User: The target is a DUF3124 domain-containing protein from Oscillatoriales, possibly just one domain of it.

Target sequence: MKQIFQCIFLTIAITLLWSCTSTQIIQQPLSQSSQDNNTAIAVNSPSAQETEIILTENLEIATGQTIYVPIYSHVYYANQQRIYNLSATLSIRNTDLTNSIIITAVKYYDTDGKLVKQYVQNPLKLGPLVSRDFYLEQKDTTGGSGANFLVEWVAEKQVNEPIVEAVMVGVSGSQAVAFSSSGKVIQNKIK

Starting nanobody, numbered sequentially: QVQLAESGGGLVQPGGSLRLSCSASGGAFILFNLGWYRQAPGKQRELVASIGIGFDGNTNYADSVKGRFTISRDNVEKRVYLEMNNLKPEDTAVYYCNARLNDKDYWGQGTQVTVSS

Co-folded model of the target and the binder:
């Protein structure tokens, strides 16, 4: 009797798993992911934090940095014969509670150190606790595993250092991979 | 108020070299897109070279000057330069320093460059 009841429960559980498996055979629409990549690849135009920087004759820059952010357009998976292509989201976060920072460069370089793209043509002001994102498509393979963002920022006053980081995401088949890369200050630009 | 002043123009023979300099005051120099424009008599003002904002702004050149002219910026001294090599009679013009912040342009008074025997 116990073994027959275990078989019945196992059969019901297997049937429920087969129903879930049949739902999993209906893959998440790759078209949704691809369309988001194709239609949502905009350098995020800033919201209310994009402020016109004009008409201050006494505007003086007190501090600034160049920050290097490692970027991976792919990684190896399981062994060196498998590659995940990755999207990347660069995030620049003003951690200062009272003062703004000004972004003067967001540049993407490939593994060979060649400039691939500039994202900032005009100064971008980030108010206190404001952040700004920049996005690389998963299908963009120009960077390689040794790519980077170079970020330059300046400020009119001493500020808490911004946080600059990237999140890489790869989606393939049944799994997603995500990890972050922290920016490193490589130059302090004072005066 | 942003003010620009050019210097370094003059008369030079074909194949010669000049260095134009533009000093800037009245603003945060590092935030400006900078450029050199030129205007020959009876012609429209044309872009010669530009350099982007920040410490390592990217450069662009008119096709007619590529490989001969070099733009640079010194954010400490608040100057933008145009190194002009292998000058040709066709380079004769008034050269203007330009600074652009967002949609506003600022211009210098210009400096004459004359390339003639």

Advisor: Every structure and outcome here comes from computational prediction, not from an experiment.

User: What do A28I and L31N do in the first step?

Advisor: The variant ranks far lower, with no reliable binding pose. In the parent, our best design so far, CDR1 residue Ala28 rests against target Leu59 and Ile61, and Leu31 against target Ile102 and Pro123. Isoleucine may crowd this hydrophobic patch, or asparagine may be too polar for it.

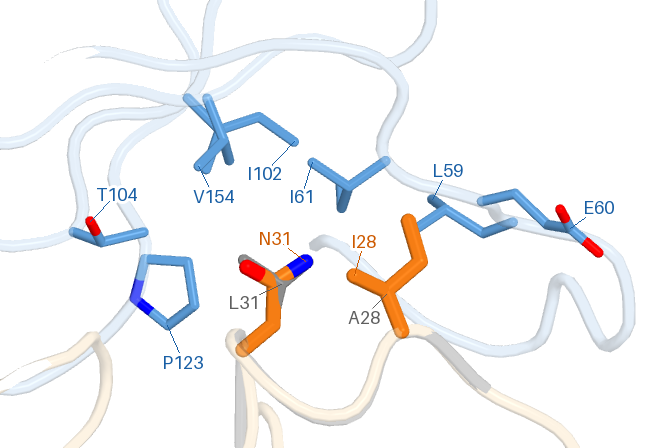
A28I and L31N on the parent's pose near target Leu59, Ile61 and Pro123, with old side chains gray, new ones orange and target residues blue. In every panel, a dashed line is a polar contact in that particular model; the text counts only contacts that most of the models share.

User: And G26Q with L101I?

Advisor: They rank about level with the parent, which stays. Like the glycine before it, Gln26 in CDR1 only grazes the target. In CDR3, Ile101 keeps leucine's contact with target Pro123 but loses target Ile53. Hydrogen bonds gained and lost elsewhere may offset each other.

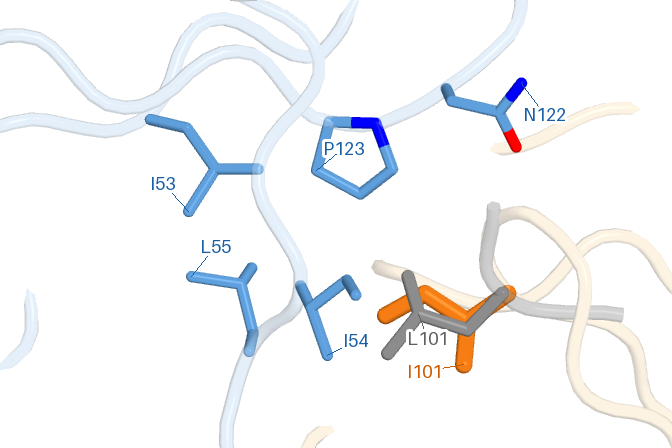
L101I beside target Ile53 and Pro123.

User: What about N102F?

Advisor: It ranks higher and becomes the parent. CDR3's Asn102 hardly reached the target, whereas phenylalanine packs against target Glu50, Ile53 and Asn122 and hydrogen-bonds to Asn122 through its backbone. The larger nonpolar surface probably outweighs the hydrogen bonds that binder Asn33 and Asn58 lose to target Asn122 and Gln118.

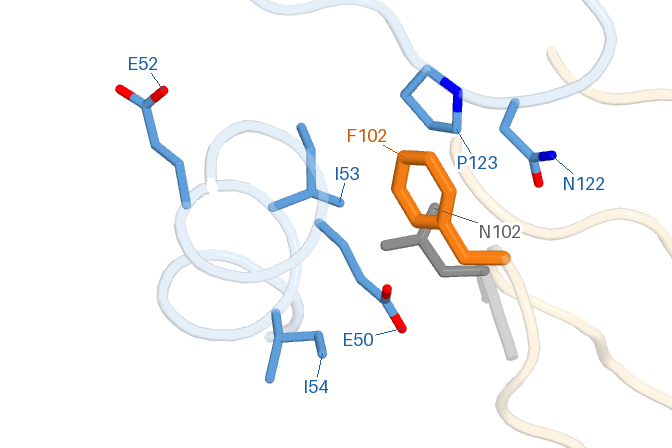
N102F among target Glu50, Ile53 and Asn122.

User: How do F55W and D56G fare?

Advisor: This CDR2 pair ranks lower, so the parent stands. Trp55 keeps phenylalanine's packing against target Glu152, Val154 and Lys189, and Gly56 keeps the backbone hydrogen bond to target Lys107. The contacts don't explain the drop.

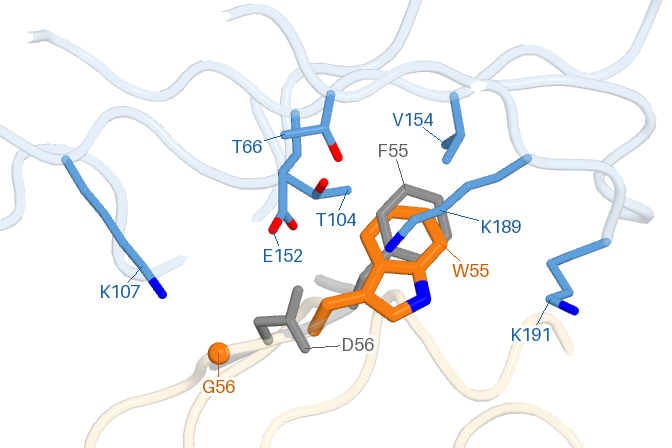
F55W and D56G near target Lys107, Glu152 and Val154.

User: Next, N58Y with F102T?

Advisor: The result ranks lower and is set aside. In CDR2, Tyr58 adds packing against target Leu115 but gives up asparagine's hydrogen bond to target Lys107. The small, polar Thr102 merely brushes target Ile53 and Asn122, where phenylalanine sat snugly. Either loss could matter.

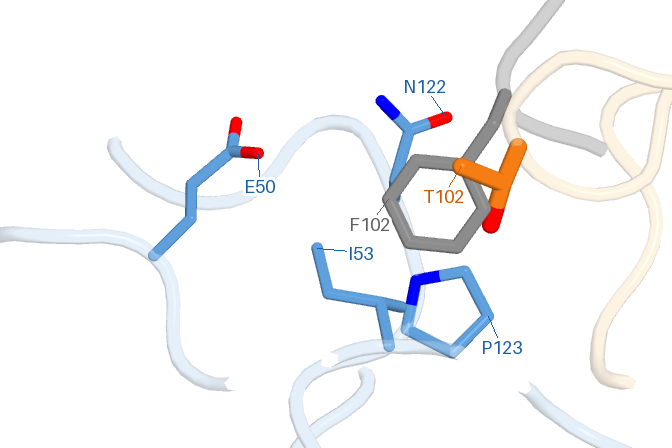
F102T near target Ile53, Asn122 and Pro123.

User: What happens with A28N and N58R?

Advisor: They rank far lower, and no dependable pose emerges. Binder Ala28 lay against target Leu59, which may not suit a polar amide. Binder Asn58 hydrogen-bonded to target Lys107, which could repel an arginine. This step cannot separate the two.

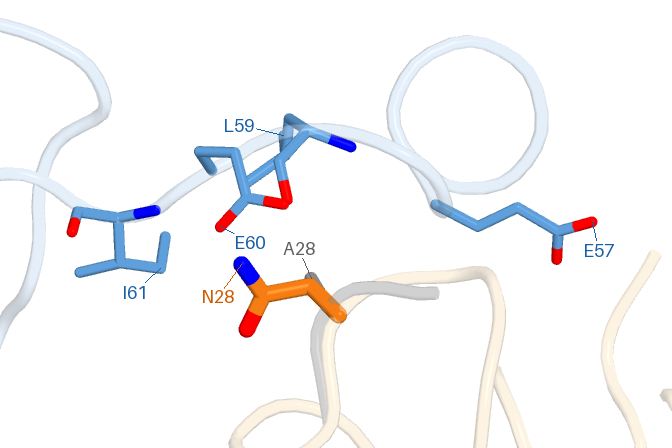
A28N on the parent's pose near target Glu57 and Leu59.

User: And G57L?

Advisor: Alone, it ranks far lower, leaving the pose uncertain. Binder Gly57 scarcely meets target Lys107, so lost contact is an unlikely cause. CDR2 may need a backbone shape here that glycine adopts more easily than leucine.

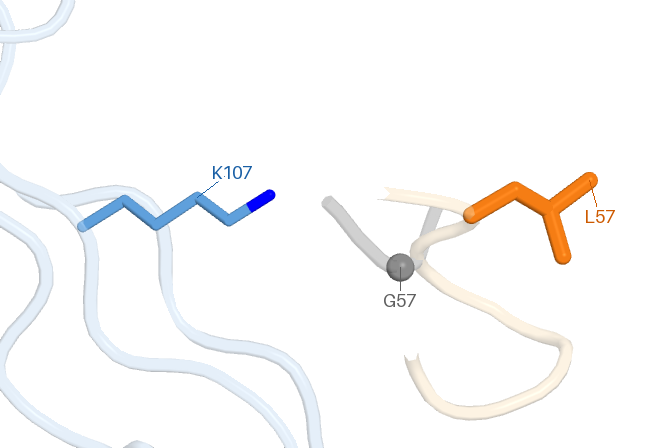
G57L beside target Lys107.

User: How about G26T and G27R?

Advisor: Together they rank higher, giving a new parent that also carries N102F. Both CDR1 glycines only skimmed the target. Now Thr26 hydrogen-bonds to the backbone of target Glu57, while Arg27 forms a salt bridge with target Glu60 and a backbone hydrogen bond with target Ile61. Binder Ala28 and Leu31 gain contacts too. The loop seems better anchored along this acidic stretch, though neither mutation can be credited alone.

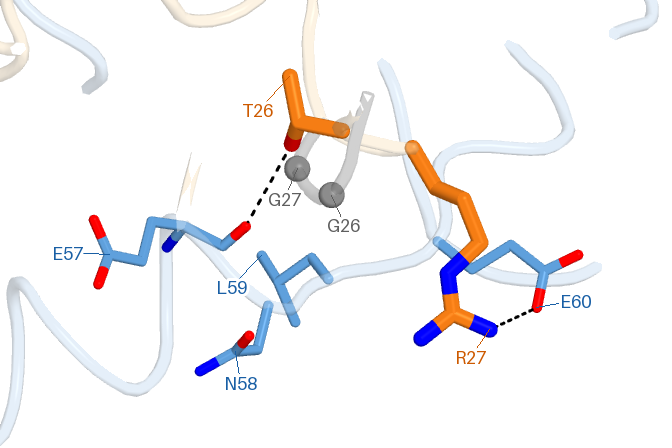
G26T and G27R near target Glu57 and Glu60, with the old binder laid onto the new pose.

User: What do F55E and K104N do?

Advisor: The design ranks far lower and is dropped. Glu55 loses phenylalanine's contact with target Val154 and brings a negative charge beside target Glu152. In CDR3, Lys104 packed against target Ile53 and formed a salt bridge with target Glu57, but asparagine makes no lasting contact. Both mutations plausibly hurt, and CDR1 sheds contacts as well.

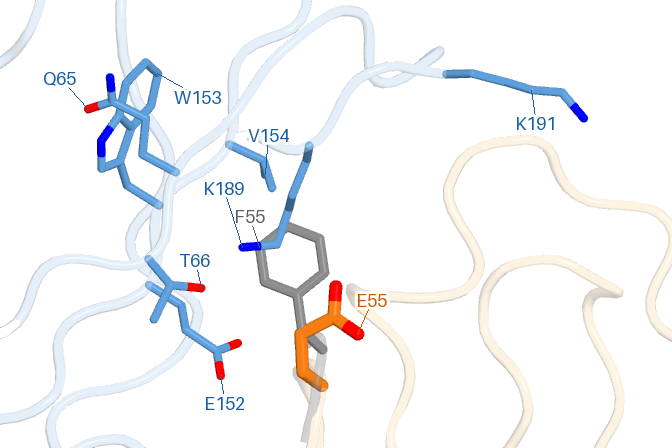
F55E near target Glu152, Val154 and Lys189.

User: And G54R with F55I?

Advisor: These rank far lower, without a trustworthy pose. CDR2's Gly54 lay just within reach of target Thr104 and Glu152, where arginine may not fit. Isoleucine at binder position 55 may also poorly replace the flat ring against target Val154.

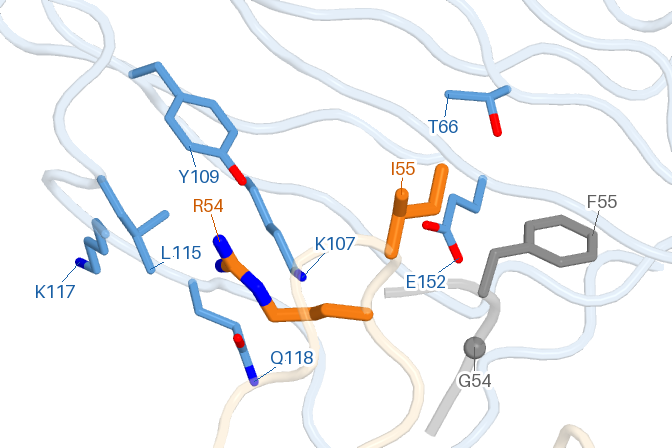
G54R and F55I on the parent's pose near target Lys107 and Glu152.

User: What comes of F55P and L101G?

Advisor: The variant ranks far lower, and it docks differently. Pro55 lies against target Leu59, away from phenylalanine's site at Glu152 and Val154. Gly101 only grazes target Gln187, whereas leucine packed against target Ile53, Thr56, Glu57 and Pro123. Removing both hydrophobic anchors probably undoes the parent's pose.

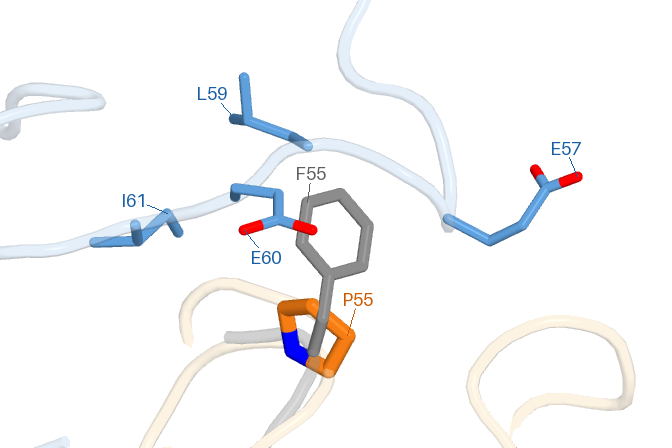
F55P near target Leu59, with the old binder laid onto the new pose.

User: What about G54T by itself?

Advisor: It ranks far lower, and no pose is predicted with confidence. Even a modest side chain appears unwelcome near target Thr104 and Glu152, perhaps through crowding or loop strain. The same problem could account for the earlier G54R result.

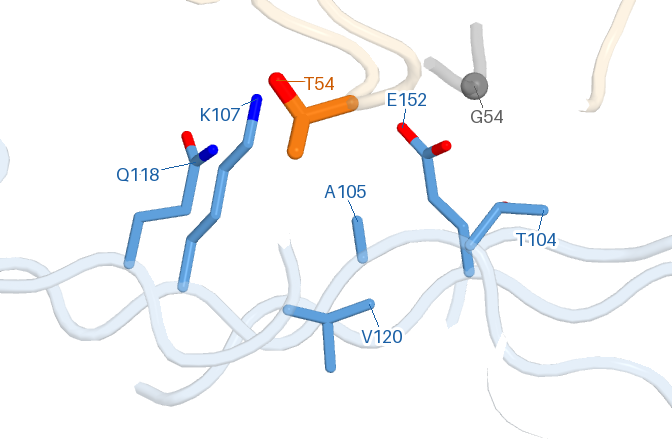
G54T on the parent's pose near target Thr104 and Glu152.

User: And F102I?

Advisor: The ranking is essentially unchanged, so Phe102 stays. Isoleucine still packs against target Ile53 and Asn122, but loses the Pro123 contact and the backbone hydrogen bond. Binder Asn33 regains its bond to target Asn122. Hydrophobic bulk seems to matter more here than an aromatic ring.

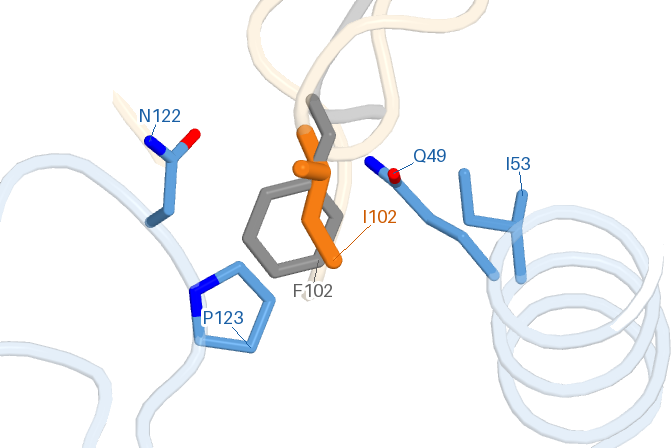
F102I near target Ile53, Asn122 and Pro123.

User: How do A28S and I53V fare?

Advisor: They rank lower and are not kept. Ser28 retains alanine's contacts and adds a hydrogen bond to the backbone of target Glu57. In CDR2, shortening Ile53 to valine keeps target Thr104 but loses Asn122 and Pro123. That lost packing is the likelier cause, though it is not tested alone, and binder Arg27, Phe102 and Lys104 also lose contacts.

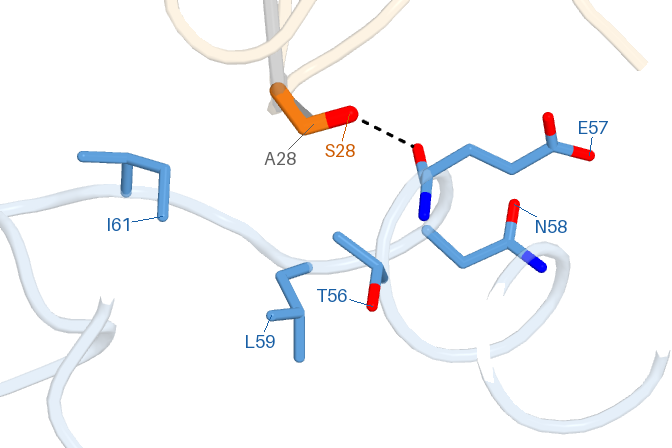
A28S near target Glu57 and Leu59.

User: What does D56S do?

Advisor: It ranks about even with the parent, which remains. Ser56 keeps aspartate's backbone hydrogen bond to target Lys107 and adds bonds to target Lys107 and Glu152. The contacts don't reveal why this brings no gain, but the negative charge appears dispensable.

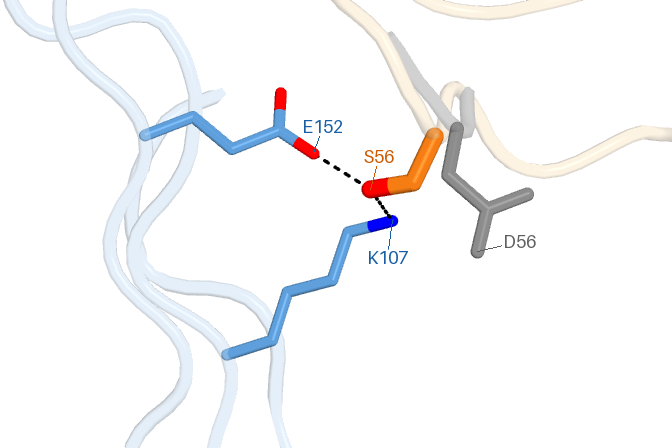
D56S beside target Lys107 and Glu152.

User: And L31V?

Advisor: This mutation ranks lower and is discarded. Binder Leu31 spanned target Ile61, Ile102 and Pro123, while valine reaches only Pro123. Binder Arg27 also loses its backbone bond to target Ile61, and binder Lys104 its salt bridge with target Glu57. Leucine's length probably helps seat the surrounding loops.

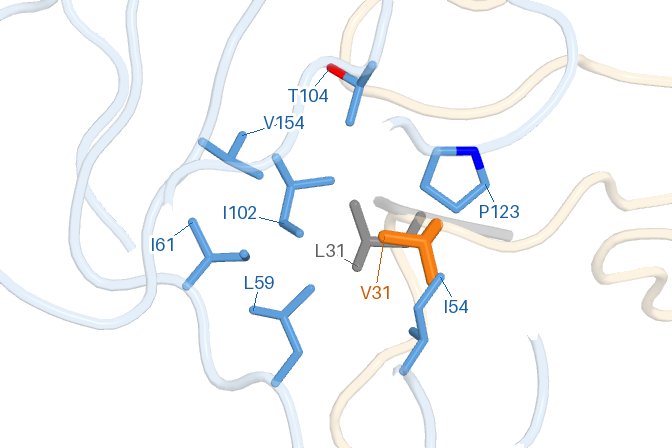
L31V near target Ile61, Ile102 and Pro123.

User: Which design is best overall?

Advisor: The one carrying G26T, G27R and N102F, which ranks higher than the start and has a confidently predicted interface.

Its sequence: QVQLAESGGGLVQPGGSLRLSCSASTRAFILFNLGWYRQAPGKQRELVASIGIGFDGNTNYADSVKGRFTISRDNVEKRVYLEMNNLKPEDTAVYYCNARLFDKDYWGQGTQVTVSS

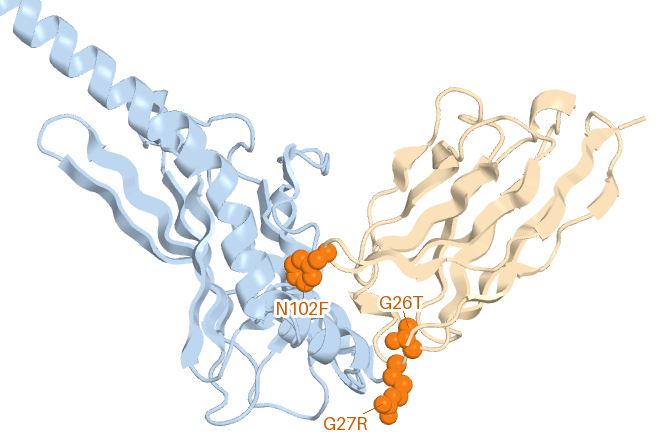
The final complex, with the target pale blue, the binder pale orange and side chains that differ from the start as orange spheres.

User: What does this target want from a binder?

Advisor: The predictions favor hydrophobic packing flanked by complementary charges. On the binder, they favor leucine at 31, long enough to span target Ile61, Ile102 and Pro123, and phenylalanine or isoleucine at 102 against target Ile53 and Asn122. Binder Ile53, Phe55 and Leu101 also appear to carry the interface, though they are only changed alongside other residues.

Along the target's acidic stretch, the favored design pairs binder Thr26 with the Glu57 backbone, Arg27 with Glu60, and Lys104 with the Glu57 side chain. It keeps a small Ala28 against target Leu59 and a polar Asn58 by target Lys107, while binder position 56 accepts aspartate or serine.

The predictions disfavor replacing binder Gly54 or Gly57, shortening Leu31 and, less certainly, making the other hydrophobic anchors smaller or more polar. Extra hydrogen bonds alone do not guarantee better predicted binding.